A proline lies in the loop at the very start of the target, a ribosomal subunit interface protein from unclassified Betaproteobacteria. Its rigid, nonpolar ring stands out beside a stretch of strands and loops rich in arginine and lysine.

The target sequence is: MDLPLQITWRGIARSEGLEAAIREKAAKLQQLYERIVRCKVVVELAGRHKNQGNPYVVRVELKLPGSDITASGEHSEDVRVALRDAFEAARRRLQDFARGQRDAA

The starting design, a helical minibinder of 74 residues, is: MPSRLSRREIRVIRRVYEEVFERGDGSPDELIRALDRALDNGISLRLYRAMFAAYNASNDSFDDFKDAVLRALA

Here is the predicted structure of the unmutated complex.
């Protein structure tokens, strides 16, 4: 049964290719920690007047048993890079969470 | 016999449906809040995920939603 995934698009139309990439990355997070309750991803095109060179940012939110993780990458001119960086940040925080659970036991 | 929803499962599904579509605005955020409450009250992660899938598949009526949950559990 797939990880519950919600994708929110702000200032940008949804993209089937990007949705597929997001779903693949979320599935890999689930393989790292099967107890993830749900994943929310926000893909945002920032106000273009203020971020002309780097308009995209992606945020990844993970609900875990007893905790929440929020991670984002830096703004990027390439939404695919913003997505990669956000999921890498989420992965690191998830691994730190799992390590902390082991150390506390 | 094919798998069926227990009476307890049906009551949970109805409560979530009511919270989201009858008392709430039917939005994904309302769904998430209702599912999180149900999880805190002890439903399985499997049922949680099945209701999430059912919301994305069909929500025209309680019966449609319930049937979608059953299909997701199968």
């Amino acid at each position: 049964m797939d990880l519950p995934l919600q994708i929110t698009w702000r200032g940008i139309a949804r993209s089937e290719g990007l949705e597929a990439a997001i779903r693949e990355k979320a599935a890999k997070l689930q393989q790292l920690y099967e107890r993830i309750v749900r994943c929310k991803v926000v893909v945002e095109l920032a106000g273009r007047h203020k971020n002309q060179g780097n308009p995209y940012v992606v945020r990844v939110e993970l609900k875990l048993p007893g905790s929440d993780i929020t991670a984002s990458g830096e703004h990027s001119e390439d939404v695919r890079v913003a997505l990669r960086d956000a999921f890498e940040a989420a992965r690191r925080r998830l691994q730190d969470f799992a390590r902390g659970q082991r150390d506390a036991a | 016999m094919p798998s069926r929803l227990s009476r307890r499962e049906i009551r949970v599904i109805r409560r979530v449906y009511e919270e989201v579509f009858e008392r709430g605005d039917g939005s994904p955020d309302e769904l998430i809040r209702a599912l999180d409450r149900a999880l805190d009250n002890g439903i399985s992660l499997r049922l949680y995920r099945a209701m999430f899938a059912a919301y994305n598949a069909s929500n025209d009526s309680f019966d449609d939603f319930k049937d979608a949950v059953l299909r997701a559990l199968a």

In each round a script makes one or two swaps in the incumbent, the best design so far. All structures and changes in binding come from computational prediction, and none has been measured in the laboratory.

The first round pairs Ala50Ile with Phe52Met in the binder's third helix, and predicted affinity falls. Neither the starting design nor the variant can be placed reliably on the target, so contacts offer no explanation, and the two swaps cannot be judged apart. The starting design remains the incumbent.

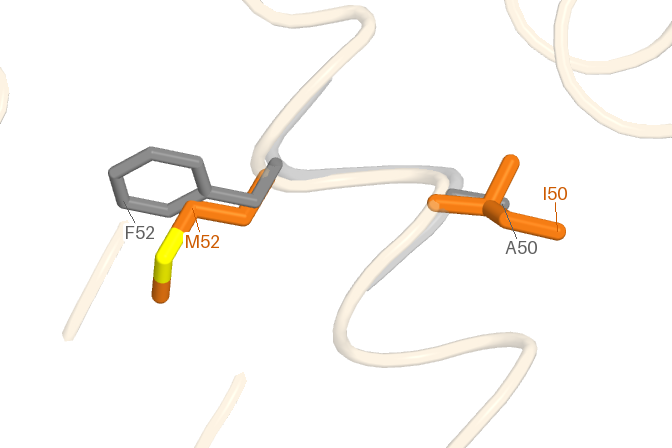
Ala50Ile and Phe52Met, with old side chains in gray and new ones in orange; target residues, blue in the close-ups, are too distant to appear here. Throughout, dashed lines are the polar contacts of just the one model drawn; the text goes by what most predictions agree on, which may be fewer bonds.

Leu45Asp, in the same helix, is expected to enhance affinity. The binder now takes up a defined position, in which the new aspartate forms a salt bridge with the target's Arg35. A complementary charge on this basic surface plausibly helps to settle the binder's orientation. The variant becomes the incumbent.

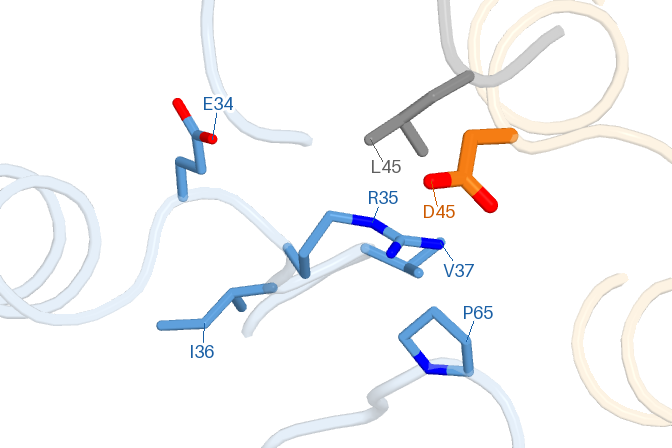
Leu45Asp with target residues Glu34, Arg35, Ile36, Val37 and Pro65.

With Asp36Pro, in the binder's second helix, predicted affinity falls sharply. The aspartate forms a salt bridge with the target's Arg38 and rests against its Lys63, whereas the variant has no dependable placement. Proline removes the charge and lacks the backbone hydrogen needed within a helix, and either loss could matter. Asp36 stays.

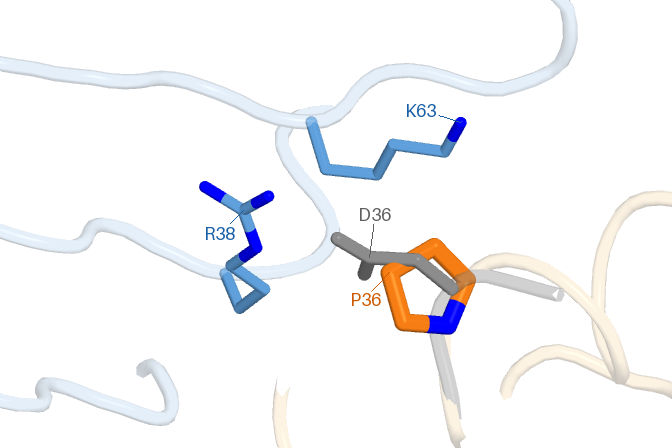
Asp36Pro with target residues Arg38 and Lys63.

Arg49Tyr is predicted to impair binding severely. From the third helix, the arginine lies against the target's Met1 and Pro4 and hydrogen-bonds to the backbone of its Asp2 and Ile36. With tyrosine, the arrangement of the complex becomes uncertain. This incumbent may rely on the reach and the several hydrogen-bond donors of arginine, and the swap is discarded.

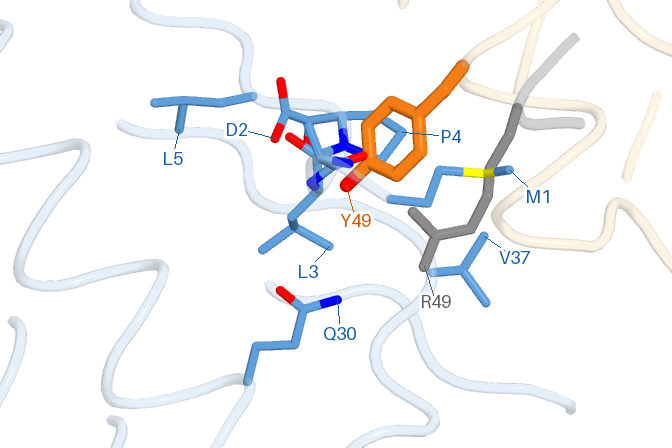
Arg49Tyr with the target's Met1 to Leu5, Gln30 and Val37.

The next round tries Asp45Gly, and predicted affinity is lower. The salt bridge to the target's Arg35 gives way to a glancing contact with its Val37. The binder's Arg49 also loses touch with the target's Met1 and Ile36 backbone, although the binder's Asp29 gains a hydrogen bond to the target's Gln6. The lost charge pair and glycine's poor support for a helix are both likely contributors, and the incumbent stands.

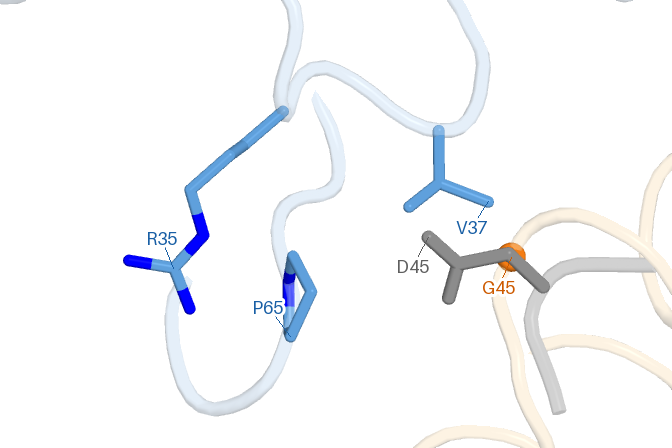
Asp45Gly with target residues Arg35, Val37 and Pro65.

Pro28Glu is expected to reduce affinity. The proline, early in the binder's second helix, sits against the target's Gln6, and without it the binder finds no clear position. Proline is often well suited to the first turn of a helix, so it may supply local rigidity as well as contact. It is retained.

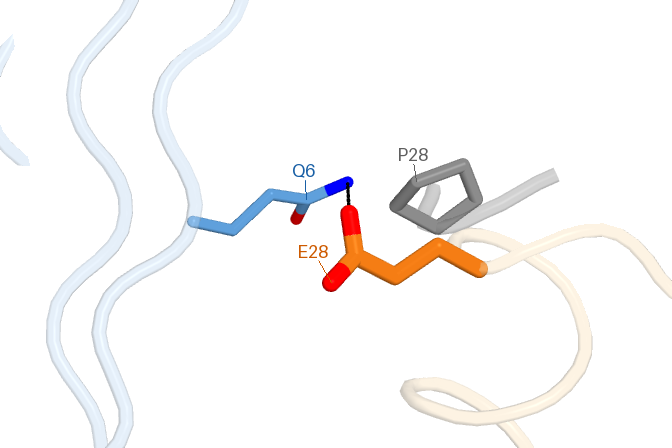
Pro28Glu beside the target's Gln6.

Asp36Ser is predicted to diminish binding greatly, and is set aside. The aspartate's contacts with the target's Arg38 and Lys63 are replaced by an unresolved interface. Serine disturbs a helix much less than proline does, so the two results together suggest that the carboxylate itself matters next to these positive side chains.

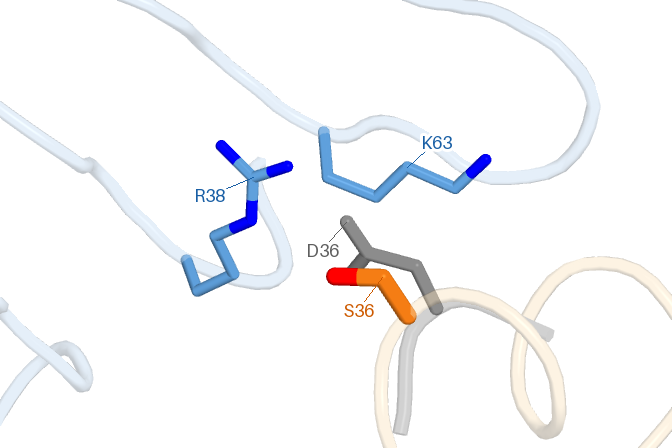
Asp36Ser with target residues Arg38 and Lys63.

After Phe52Glu, predicted affinity is far lower. The binder's phenylalanine lies against the target's Pro4, a favorable kind of pairing between an aromatic ring and a proline ring. The glutamate variant cannot be positioned with confidence, probably because a charged group is a poor substitute for that nonpolar surface. The incumbent keeps Phe52.

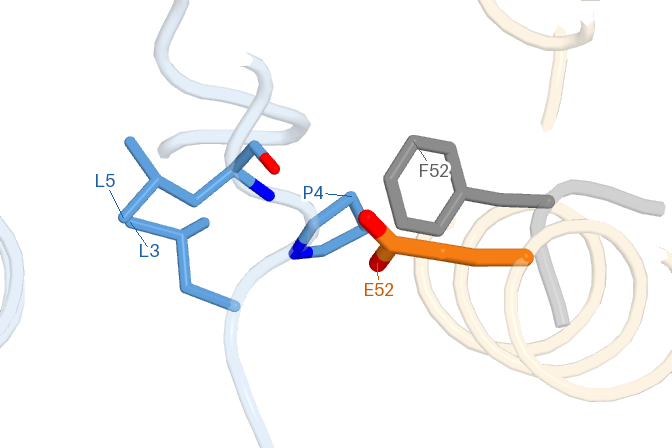
Phe52Glu with target residues Leu3, Pro4 and Leu5.

Leu39Tyr, in the second helix, is predicted to boost binding. Leucine touches the target's Val37 and Lys63, and tyrosine keeps both contacts while extending to Pro65. Elsewhere, the binder's Tyr48 comes to rest on the target's Pro4, while its Arg49 leaves the target's Met1. The larger ring appears to cover more of this patch, where the hydrocarbon stem of lysine also offers a surface for packing. Tyr39 joins Asp45 in the new incumbent.

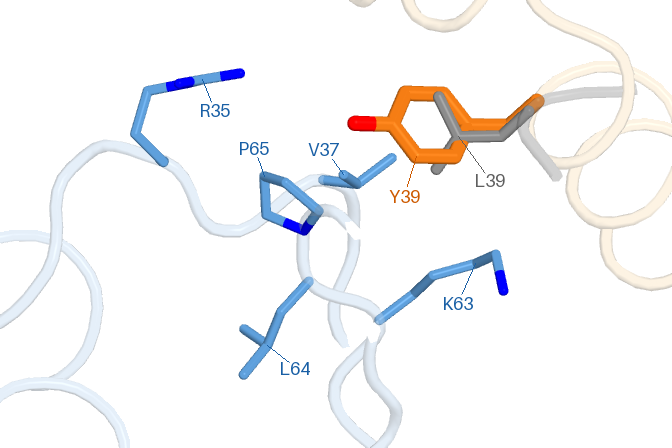
Leu39Tyr with target residues Arg35, Val37, Lys63, Leu64 and Pro65.

When Asp40Pro and Phe52Arg are made together, predicted affinity falls steeply. In the incumbent, Asp40 forms a salt bridge with the target's Lys63, and Phe52 contacts the target's Pro4 and Leu5. The variant adopts no reliable binding mode and is dropped. One swap trades a charge pair for a helix-breaking residue and the other puts a charge on a nonpolar patch, so either could be responsible.

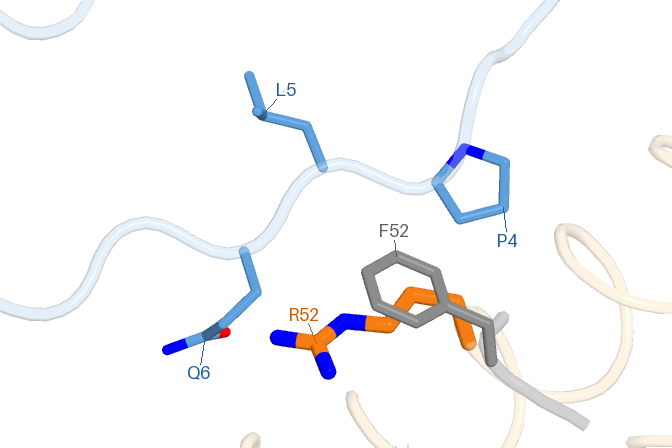
Phe52Arg with target residues Pro4, Leu5 and Gln6.

Phe52Leu alone is expected to reduce affinity substantially. Leucine is hydrophobic too, yet where phenylalanine meets the target's Pro4 and Leu5, the variant gives no trustworthy interface. Nonpolar character therefore seems insufficient, and the size or flat face of the ring is probably what counts. Phe52 is kept.

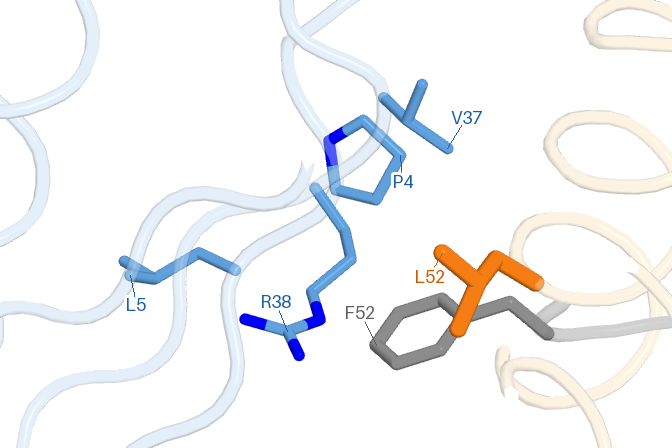
Phe52Leu with target residues Pro4, Leu5, Val37 and Arg38.

Leu70Tyr, in the binder's fourth helix, leaves predicted affinity essentially unchanged. Neither side chain makes a persistent contact with the target, which is consistent with a position outside the interface. The swap is not carried forward.

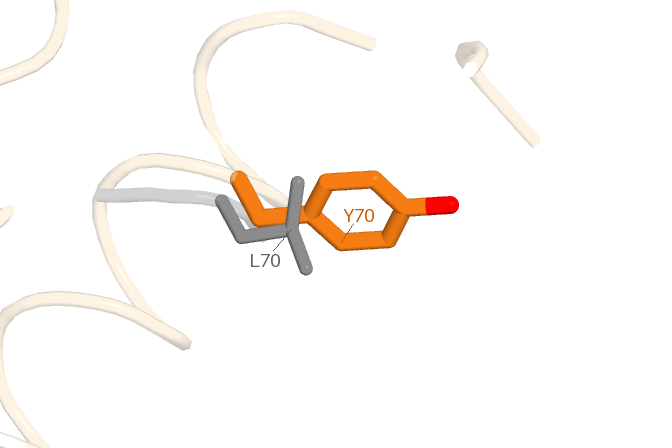
Leu70Tyr, with no target residue near enough to be drawn.

The combination of Pro28Gln and Asp40Arg is predicted to impair binding heavily. The original residues contact the target's Gln6 and Lys63 respectively, and the variant's placement is uncertain. Arginine would turn an attraction to Lys63 into a repulsion, but replacing the proline has already proved costly once, so the loss cannot be assigned to either swap. Both are rejected.

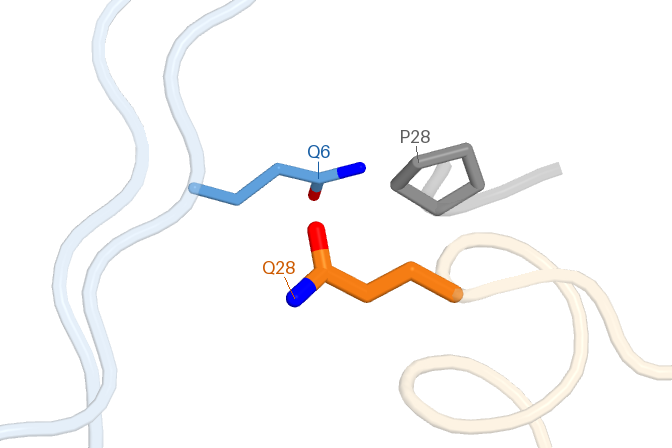
Pro28Gln beside the target's Gln6.

With Ile32Val, predicted affinity stays about level. From the second helix, valine touches the target's Gln6 and Arg38 just as isoleucine does. The binder's Asp29 gains a hydrogen bond to Gln6, and its Arg49 regains contact with the target's Met1, without a net benefit. The position seems to tolerate a slightly smaller branched side chain, but the incumbent retains isoleucine.

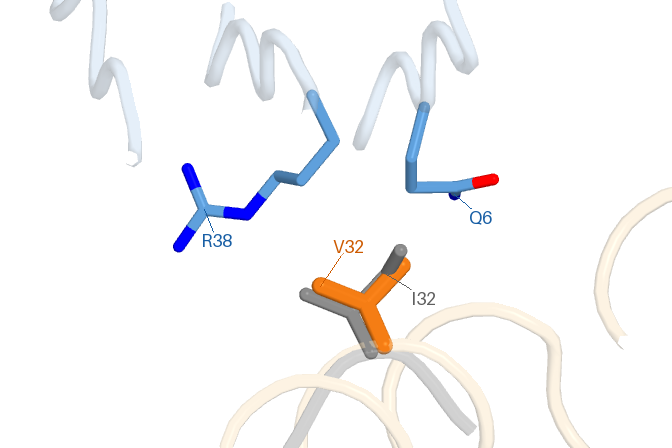
Ile32Val with target residues Gln6 and Arg38.

Pro28Asn is predicted to diminish binding by a wide margin. As with glutamate, removing the ring that meets the target's Gln6 leaves the complex poorly defined. Every polar replacement tried here has accompanied a loss, which suggests that this incumbent benefits from proline's shape or its constraint on the backbone. The proline stays.

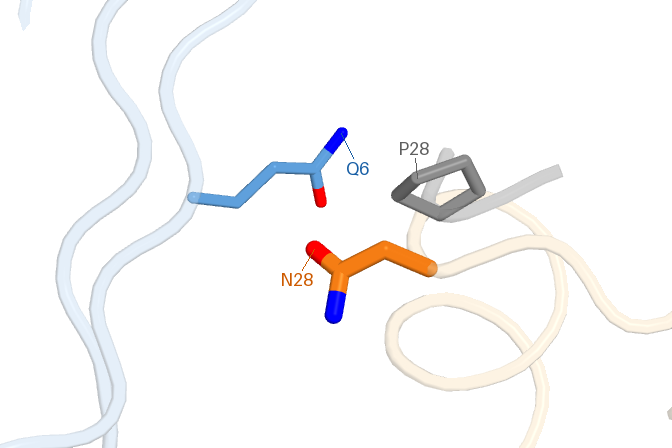
Pro28Asn beside the target's Gln6.

The following round combines Asp45Leu with Arg49Tyr, and predicted affinity rises sharply. Leucine, the starting residue at binder position 45, gives up the salt bridge and instead lies against the target's Arg35 and Val37. In the incumbent, Arg49 touches only the target's Pro4, whereas tyrosine spreads across Met1, Asp2, Leu3, Pro4 and Val37 and hydrogen-bonds to the backbone of Ile36. Contacts also shift along the binder's second helix. Pro28 leaves the target's Gln6, and Asp29 forms a hydrogen bond with that residue while losing one to the target's Thr8 and a salt bridge to its Lys40.

Both new residues fared worse in earlier settings: leucine trailed aspartate, and Tyr49 was very costly alongside Asp45 and Leu39. A reasonable inference is that Leu45 and Tyr49, a helical turn apart, form a continuous nonpolar surface around the target's Val37, perhaps with help from Tyr39. The gain belongs to the pair, and both swaps pass into the new incumbent.

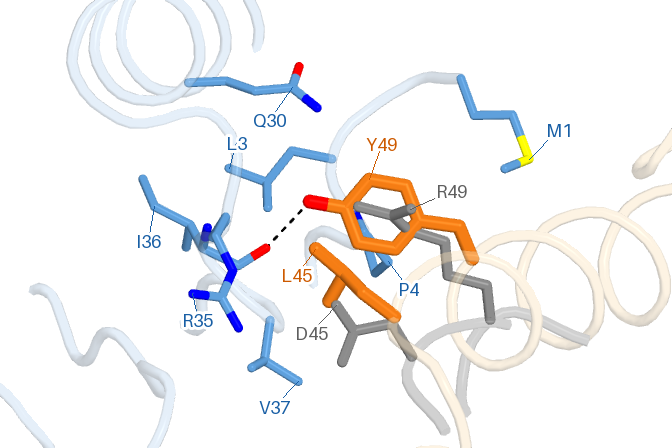
Asp45Leu and Arg49Tyr with target residues Met1, Leu3, Pro4, Gln30, Arg35, Ile36 and Val37.

With Val20Ala and Tyr49Arg together, predicted affinity is much lower. Binder position 20, in the first helix, has no lasting contact with the target in either form. Arginine still touches the target's Met1 and Pro4 and hydrogen-bonds to the backbone of Glu34 and Ile36, but it lacks tyrosine's contacts with Asp2, Leu3 and Val37. The binder's Ile32 also moves from the target's Gln6 to its Arg38. Lost aromatic packing is the likelier cause, although an effect of alanine on the binder's own fold cannot be excluded. Neither swap is adopted.

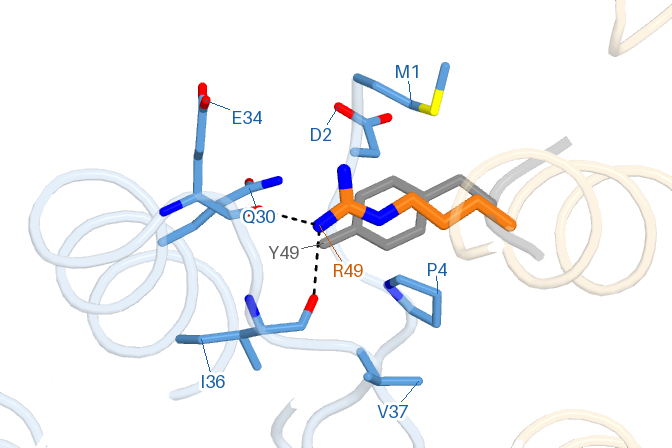
Tyr49Arg with target residues Met1, Asp2, Pro4, Gln30, Glu34, Ile36 and Val37.

The best design overall is the one produced by Asp45Leu and Arg49Tyr. Because position 45 has returned to leucine, it differs from the start only by Leu39Tyr and Arg49Tyr, yet its predicted affinity is far higher and its interface is modelled with confidence.

Its sequence is: MPSRLSRREIRVIRRVYEEVFERGDGSPDELIRALDRAYDNGISLRLYYAMFAAYNASNDSFDDFKDAVLRALA

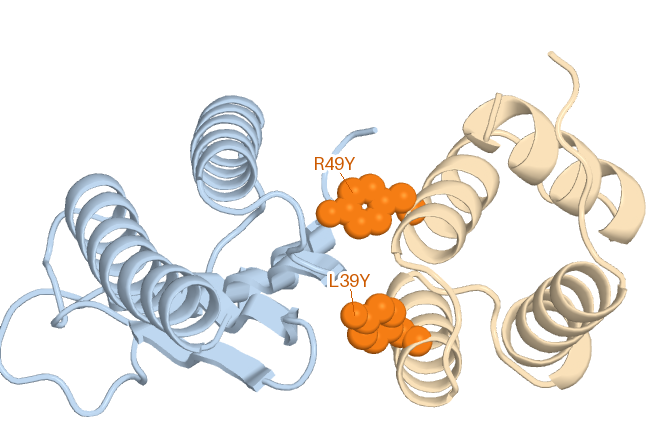
The whole final complex, with the target in pale blue, the binder in pale orange and the side chains introduced by Leu39Tyr and Arg49Tyr as orange spheres.

Against this target, the predictions favor a binder that presents two helices with different chemistry. The third helix supplies aromatic and nonpolar surface: Tyr48, Tyr49 and Phe52 gather around the target's Pro4, Leu45 covers its Arg35 and Val37, and Arg46 touches its Met1. Position 52 does best with phenylalanine, for which even leucine is a poor substitute. Positions 45 and 49 are best chosen together, since leucine with tyrosine is preferred when Tyr39 is present, while tyrosine fares badly in the earlier design carrying Asp45 and Leu39.

On the second helix, the predictions favor aspartates at 36 and 40 facing the target's Arg38 and Lys63, with firmer evidence for 36 because 40 is never changed alone. They also favor tyrosine at 39, reaching across the target's Val37, Lys63 and Pro65. Near the target's Gln6, Asp29 supplies a hydrogen bond and position 32 accepts isoleucine or valine. Proline at 28 is worth keeping, although it no longer touches Gln6 in the best design. The changes to avoid are removing the acidic side chains at 36 and 40, placing proline further along that helix, making position 28 polar, and exchanging Phe52 for a smaller or charged residue.